Mutating a minibinder against an Enterococcus aminopeptidase

The target is an aminopeptidase from Enterococcus, possibly a single domain of it: MGWMDQLKENFSFSELTGLYQAYQKGNLDIKGLLNNDFLKKYTDFADLDAFMAKLGIKDENQIMDFLKDRGNRQKADQVVNAHTQFDSVIAMLKKALNQ

The starting minibinder is: QSSEERFAEDLLNFFVRELKEEEEEEGISEEDFKELEEGLSLFAKEFAKENHKQNGGGPIEFKPSDEPFFHIIFLLLLNLHKKIKA

Backbone model:
């Protein structure tokens, strides 16, 4: 099974590009991506602040930098696995990016 | 070189820099590195094509301010490779 087939199965390039262009214009933020409707549907968190509190993060702008560190990703994965339908924080973000 | 080709090249260069950092931290095998690089290259080319299309065929540019967005994409691609290997 080749990379192209896996990429097309896992990503909508049209949707990702649309999100990228919104990001460039300052029209996309983490609260828009992990919004209350998404959190209600896929998690037991009332809002993004509850998720961030479990990670010890005060501001949604810290999430991307937080996830650059492997130890932080492992901590986030534990929280995500305990409170959501996803096996990892990256799997959760993938779902949110593709909606 | 067209702006689409330059965007793809710049995005791939960013991905390769991130992959080298991950290799240093995780000890990625030479085989896994080559497989990941191939997947990152294919992604960069397809994304640049779609970005060019959605920009109405006008010039596109990869900027340092774009790096946080594509860092998340990089992590998604690492995860996908892990699932392919499993």
């Amino acid at each position: 099974m080749g990379w192209m087939d896996q990429l097309k199965e896992n990503f909508s390039f049209s949707e990702l590009t649309g999100l990228y262009q919104a990001y460039q214009k300052g029209n996309l933020d983490i609260k828009g991506l992990l919004n209350n409707d998404f959190l209600k549907k896929y998690t037991d968190f009332a809002d993004l602040d509850a998720f961030m509190a479990k990670l010890g993060i005060k501001d949604e702008n810290q999430i991307m930098d937080f996830l650059k560190d492997r130890g932080n990703r492992q901590k986030a994965d534990q929280v995500v696995n305990a409170h959501t339908q996803f096996d990892s924080v990256i799997a959760m973000l993938k779902k949110a990016l593709n909606q | 070189q067209s702006s689409e080709e330059r965007f793809a090249e710049d995005l791939l260069n960013f991905f390769v820099r991130e992959l080298k950092e991950e290799e240093e931290e995780e000890g990625i095998s030479e085989e896994d590195f080559k497989e990941l690089e191939e997947g990152l290259s294919l992604f960069a080319k397809e994304f640049a094509k779609e970005n060019h299309k959605q920009n109405g065929g006008g010039p596109i540019e990869f900027k340092p301010s774009d790096e946080p967005f594509f860092h998340i994409i990089f992590l998604l691609l690492l995860n996908l490779h892990k699932k392919i290997k499993a």

Nothing here rests on binding measurements; every structure and every effect is a prediction.

Round 1 introduces L42E/E46L into the starting design, which serves as the template, or best design so far, and predicted affinity is essentially unchanged. Both positions lie on the binder's second helix. Leu42 rests against target Trp3 and Met4, whereas Glu42 keeps Met4 and forms a salt bridge with target Lys8. Leu46 retains the glutamate's contact with target Phe13 but leaves Met4. The new charge pair may offset the lost packing. Neither mutation is kept.

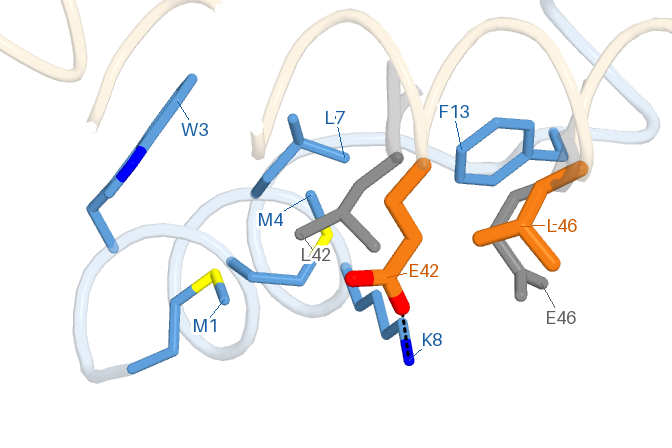
L42E/E46L beside target Trp3, Met4, Lys8 and Phe13, with old side chains in gray, new ones in orange and target residues in blue. The close-ups each come from a single predicted structure, whose polar contacts are dashed; the discussion ignores those that don't recur across predictions.

With E50A/F69N, round 2 ranks lower than the template. Glu50, on the second helix, lies across target Phe13, Ser14 and Thr17, and the short alanine gives up these contacts. Phe69, on the third helix, fits against target Leu19, Tyr20 and Tyr23; Asn69 instead touches target Leu28 and hydrogen-bonds to its backbone. The binder shifts on the target, plausibly because smaller side chains no longer hold it in place. The pair is discarded.

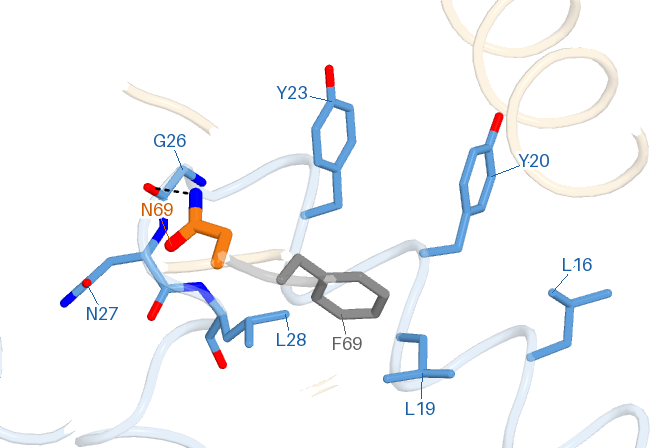
F69N with target Leu19, Tyr20, Tyr23 and Leu28.

In round 3, F47Y/F70D makes the design far less likely to bind, by the model. In the template, Phe47 sits among target Phe13, Leu16, Thr17 and Tyr20, and Phe70 also leans on Tyr20. The mutant cannot be placed reliably on the target, so its contacts are unknown. A hydroxyl and a carboxylate are both costly to bury, and either could be responsible. The template stands.

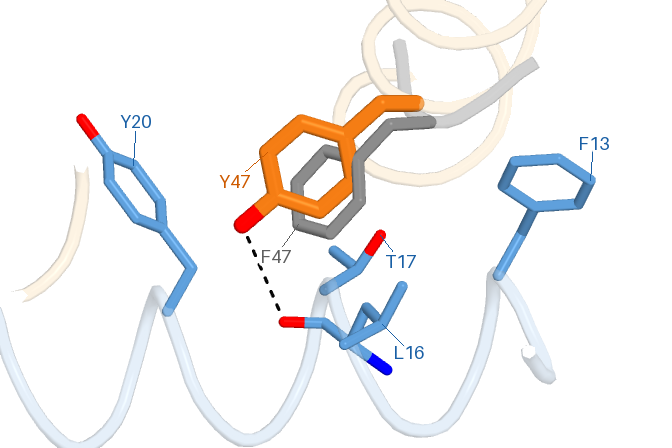
F47Y with target Phe13, Leu16, Thr17 and Tyr20.

Round 4 tests E26Q/E46P, which ranks level with the template. Gln26, on the first helix, still touches target Arg70 but cannot make the glutamate's salt bridge; binder Glu22 forms one instead, which may compensate. Pro46 keeps target Phe13 and loses Met4. Proline usually strains a helix, yet no net penalty appears. Neither change is carried forward.

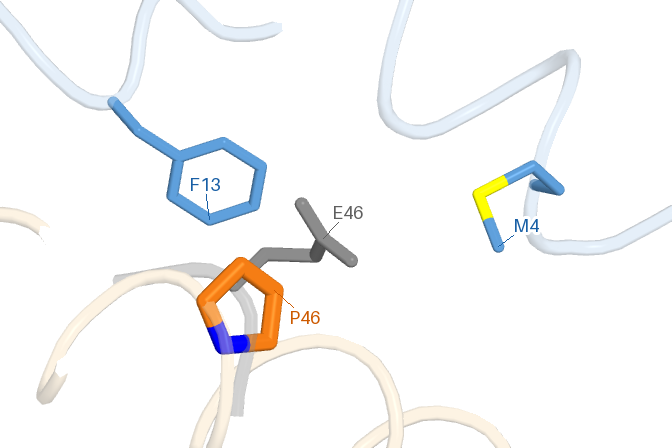
E46P with target Met4 and Phe13.

Predicted affinity again holds steady in round 5, with E26R/N51L. Arg26 replaces the salt bridge with a positive charge near target Arg70 and Arg73, which would ordinarily be unfavorable. On the second helix, Leu51 keeps the asparagine's contacts with target Thr17 and Tyr20 and exchanges a hydrogen bond to target Gln21 for packing. Unless the effects cancel, neither polar interaction seems essential. The template is unchanged.

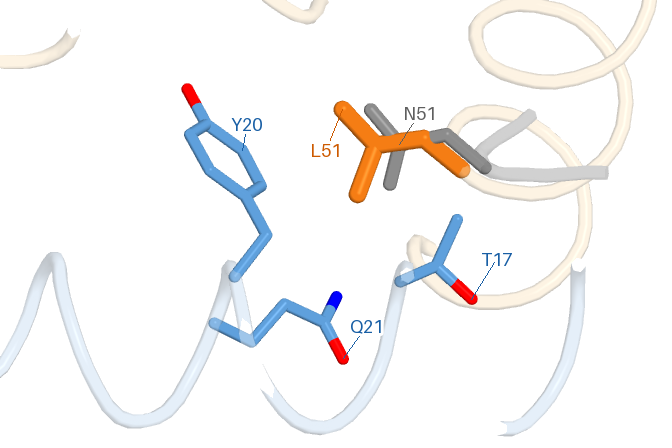
N51L with target Thr17, Tyr20 and Gln21.

Round 6 brings P68A/H81F, and the design is expected to be a much stronger binder. Both mutations are on the third helix. Pro68 only grazes target Tyr23 and Met64, and Ala68 likewise stays at the margin, though alanine may suit the helical backbone better. Phe81 meets target Trp3 as His81 does, but offers the indole a larger, less polar ring. Elsewhere, binder Glu22 and Glu25 engage target Arg70. The gain cannot be divided between the two mutations, and both enter the new template.

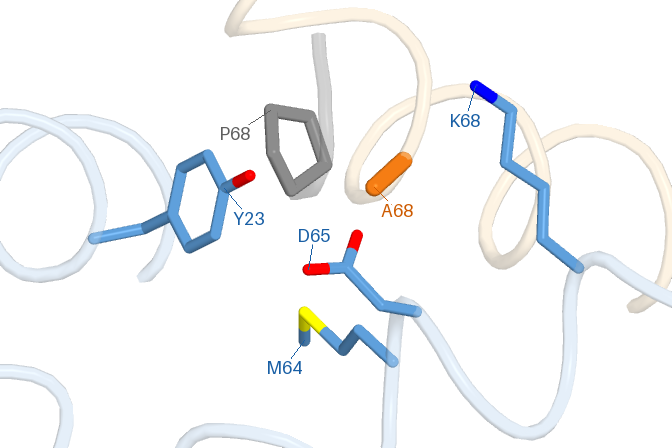
P68A with target Tyr23, Met64, Asp65 and Lys68.

N51D/L78V, in round 7, lowers predicted affinity. Asn51 touches target Thr17 and Tyr20 and hydrogen-bonds to Gln21. Asp51 keeps Tyr20 and a bond to Gln21, but loses Thr17 and a backbone-mediated bond to Gln21. Position 78, on the third helix, has no lasting contact with the target as either residue, so any cost of valine is probably indirect, perhaps through its weaker preference for helices. The pair is set aside.

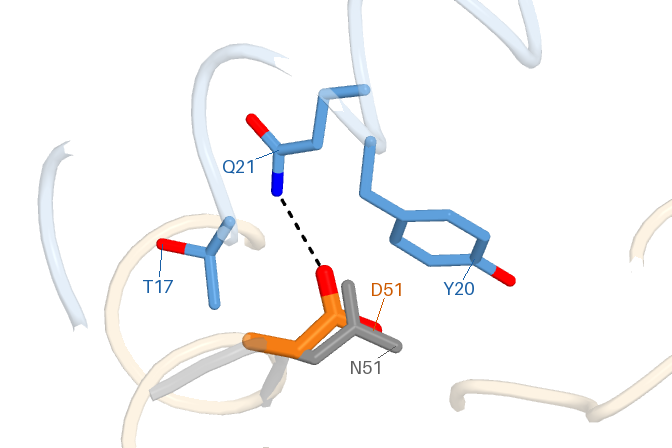
N51D with target Thr17, Tyr20 and Gln21.

Round 8 makes N55T/F70R, and the design is less likely to bind, by the model. Position 55 merely brushes target Gln21 before and after. Arg70 on the binder still lies against target Tyr20 and adds a hydrogen bond to it, but binder Asn51 loses Tyr20, and binder Ser65 loses its backbone bond to target Tyr23. A flexible, charged chain may support this aromatic cluster less well than a ring does. Neither mutation is retained.

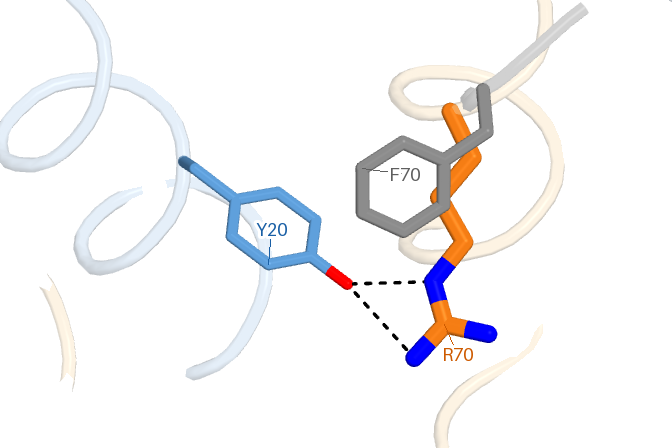
F70R with target Tyr20.

The mutations of round 9, F47Y/D66S, rank far below the template. Tyr47 keeps the phenylalanine's neighbors and adds hydrogen bonds to the backbone of target Leu16 and Thr17. Ser66, like the aspartate it replaces on the third helix, touches and hydrogen-bonds to target Tyr20. These contacts do not explain the fall, although binder Phe69 and Leu76 do lose target Met64 and Leu97, respectively. Added hydrogen bonds evidently guarantee nothing, and the template stays.

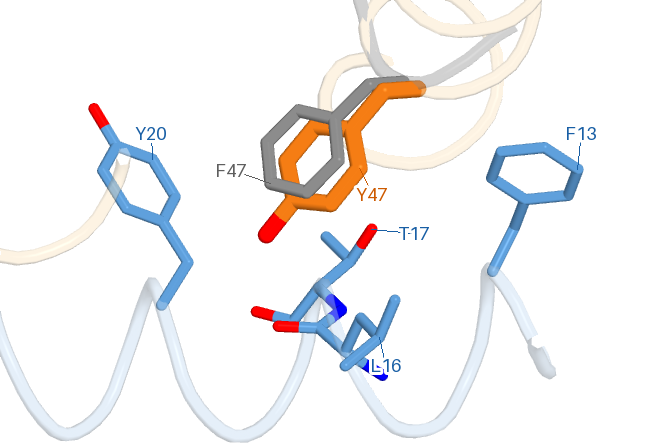
F47Y with target Phe13, Leu16, Thr17 and Tyr20.

For E35Q/L80R, in round 10, predicted affinity is much lower. Gln35, on the second helix, preserves a backbone hydrogen bond to target Trp3 but no longer lies against that residue. Arg80, on the third, still reaches target Leu7, now bringing a charge to a hydrophobic side chain. Binder Phe43 loses Leu7 as well, suggesting that this nonpolar patch is disturbed. Both mutations are dropped.

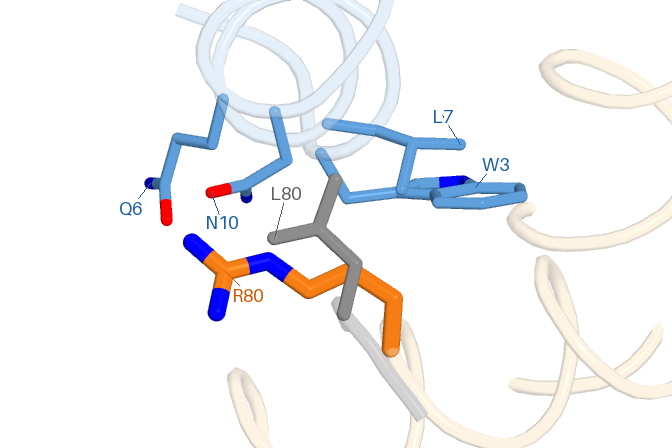
L80R with target Trp3, Gln6, Leu7 and Asn10.

Round 11 combines E22K/F43V and is expected to give a far weaker binder. Glu22, on the first helix, pairs with target Arg70, whereas Lys22 loses that bridge and sits near the similarly charged target Arg73. Phe43, on the second helix, spans target Leu7, Phe13 and Leu16, but valine falls short of Leu16. Repulsion and an underfilled hydrophobic site could each contribute. The template is kept.

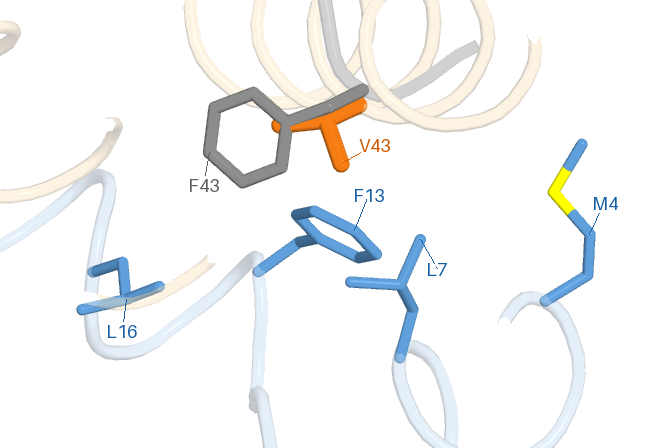
F43V with target Met4, Leu7, Phe13 and Leu16.

In round 12, G39M/N51D ranks far higher than the template. Gly39, on the second helix, has no side chain and hardly reaches target Trp3 and Met4; methionine extends to Trp3 and Leu7, apparently filling space beside these nonpolar residues. Binder Glu46 also gains target Met4 and a salt bridge to Lys8. Asp51 makes the same contacts as in round 7, where the design ranks lower. That makes Met39 the likelier source of the gain, though neither mutation is tested alone. Both join the template.

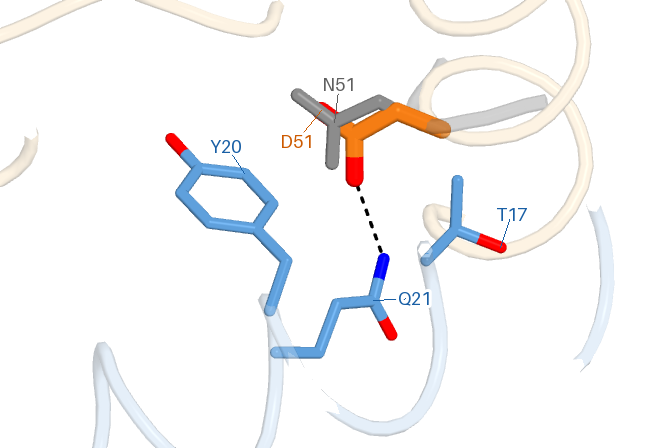
N51D with target Thr17, Tyr20 and Gln21.

D66Q/L76V leaves the round 13 design much less likely to bind, by the model. Gln66 spreads over target Tyr20, Tyr23 and Gln24 but lacks the aspartate's hydrogen bond to Tyr20. Leu76, on the third helix, nestles among target Phe11, Ile90, Lys94 and Leu97, and the shorter valine misses Leu97. Binder Ile72 picks up Leu97 while losing target Leu67. The rearrangement probably gives a looser fit, and it is not adopted.

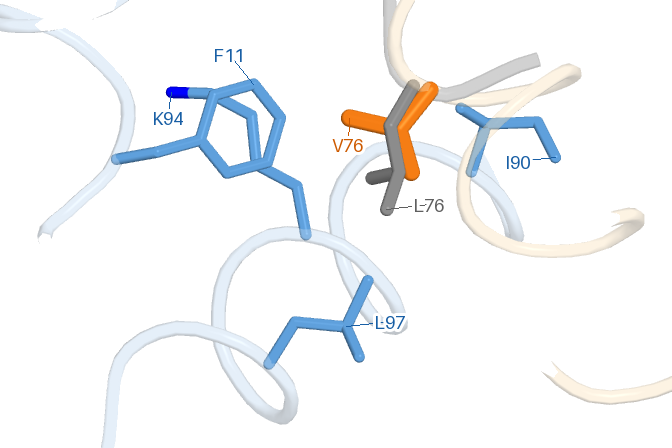
L76V with target Phe11, Ile90, Lys94 and Leu97.

Round 14 pairs F7L/F47Y, and predicted affinity drops sharply. Phe7 reaches from the first helix to target Tyr20, while Leu7 on the binder makes no consistent contact. Tyr47 keeps the same neighbors as Phe47, but binder Asp51 loses target Tyr20 and Gln21. Every design containing Tyr47 has ranked far lower, which suggests that the site accommodates a hydroxyl poorly, although a second mutation is always present. The template remains.

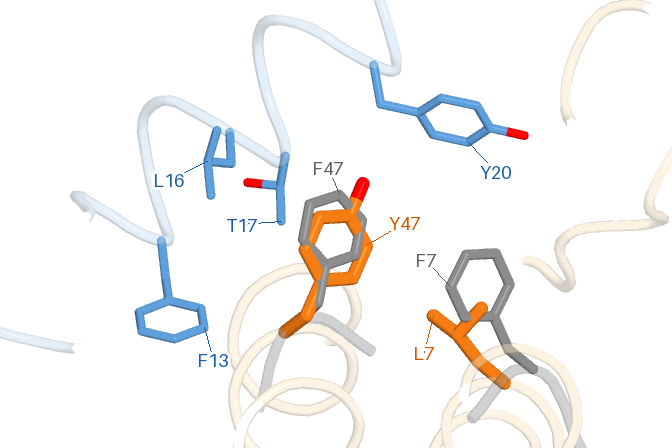
F7L/F47Y with target Phe13, Leu16, Thr17 and Tyr20.

S65W/I73M, the pair in round 15, is expected to make a much weaker binder. Both lie on the third helix. Trp65 keeps the serine's backbone hydrogen bond to target Tyr23, but its large ring finds no partner. Met73 contacts target Leu16, which isoleucine only skims, while binder Leu77 loses target Phe11. The contacts leave so large a decline unexplained; strain within the binder is one possibility. Neither mutation is kept.

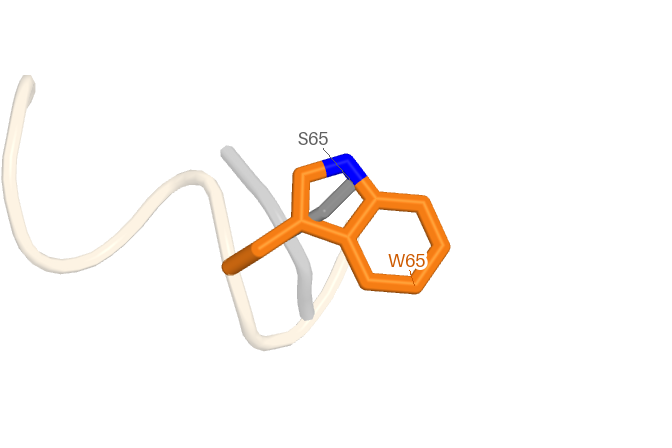
S65W, with no target residue near enough to be drawn.

Round 16 introduces E26D/E50T and ranks far lower. Asp26 maintains the salt bridge to target Arg70. Thr50 keeps target Phe13 but loses Ser14 and Thr17, and the neighboring binder Asp51 lets go of target Tyr20 and Gln21. Since position 26 tolerates more drastic changes in earlier rounds, and Ala50 also accompanies a decline, shortening residue 50 is the more probable cause. The pair is discarded.

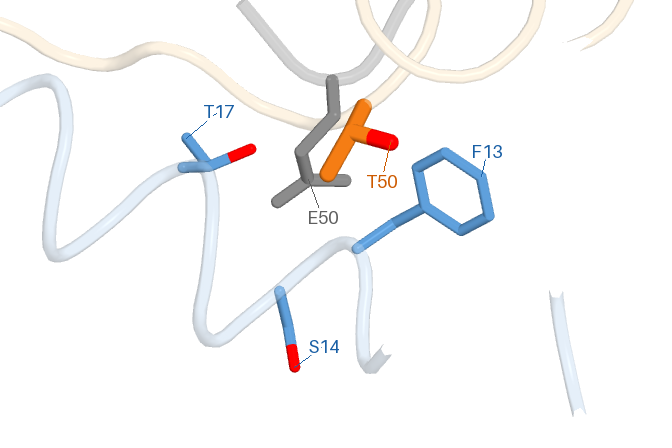
E50T with target Phe13, Ser14 and Thr17.

With F69K/F70I, in round 17, predicted affinity is far below the template's. Lys69 keeps target Tyr23 and reaches Leu28, but abandons Leu19, Tyr20 and Met64. Ile70 touches target Tyr23 in place of Tyr20. The binder moves, as in round 2, and its Phe7 also loses Tyr20. The adjacent phenylalanines thus appear to help fix the binder's position. The template is retained.

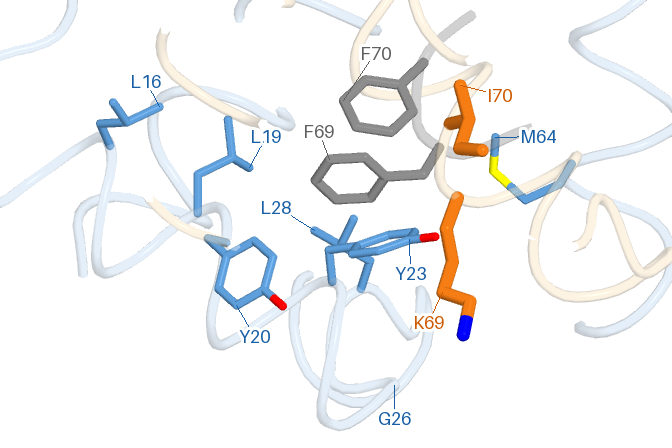
F69K/F70I with target Leu19, Tyr20, Tyr23, Leu28 and Met64.

The best design overall is that of round 12, carrying G39M/N51D/P68A/H81F. It ranks far above the start, and its interface is modelled with confidence: QSSEERFAEDLLNFFVRELKEEEEEEGISEEDFKELEEMLSLFAKEFAKEDHKQNGGGPIEFKPSDEAFFHIIFLLLLNLFKKIKA

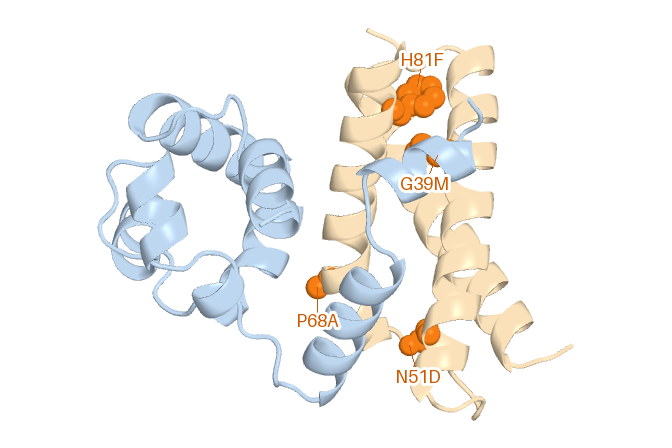
The final complex, with the target in pale blue, the binder in pale orange and the side chains changed from the start as orange spheres.

The predictions favor a large nonpolar face on the binder's second and third helices, with the caution that every mutation was made as part of a pair. Phenylalanines at binder positions 43 and 47 cover target Leu7, Phe13, Leu16 and Thr17, and those at 7, 47, 69 and 70 gather around target Tyr20. Binder Leu76 fills the site between target Phe11 and Leu97. Near target Trp3 and Leu7, the preferred design has hydrophobic Met39, Leu80 and Phe81, and it has alanine in place of proline at 68.

Around that face, the predictions favor a long side chain such as glutamate at binder position 50, aspartate at 66 to hydrogen-bond with target Tyr20, a small residue at 65, and acidic residues on the first helix opposite target Arg70. Binder positions 26, 42, 46 and 51 appear more forgiving. The changes to avoid, by the model, are shrinking the central hydrophobic side chains, placing charges at 69, 70 or 80, putting lysine at 22, and adding a hydroxyl to Phe47, even when the substitution offers a new hydrogen bond.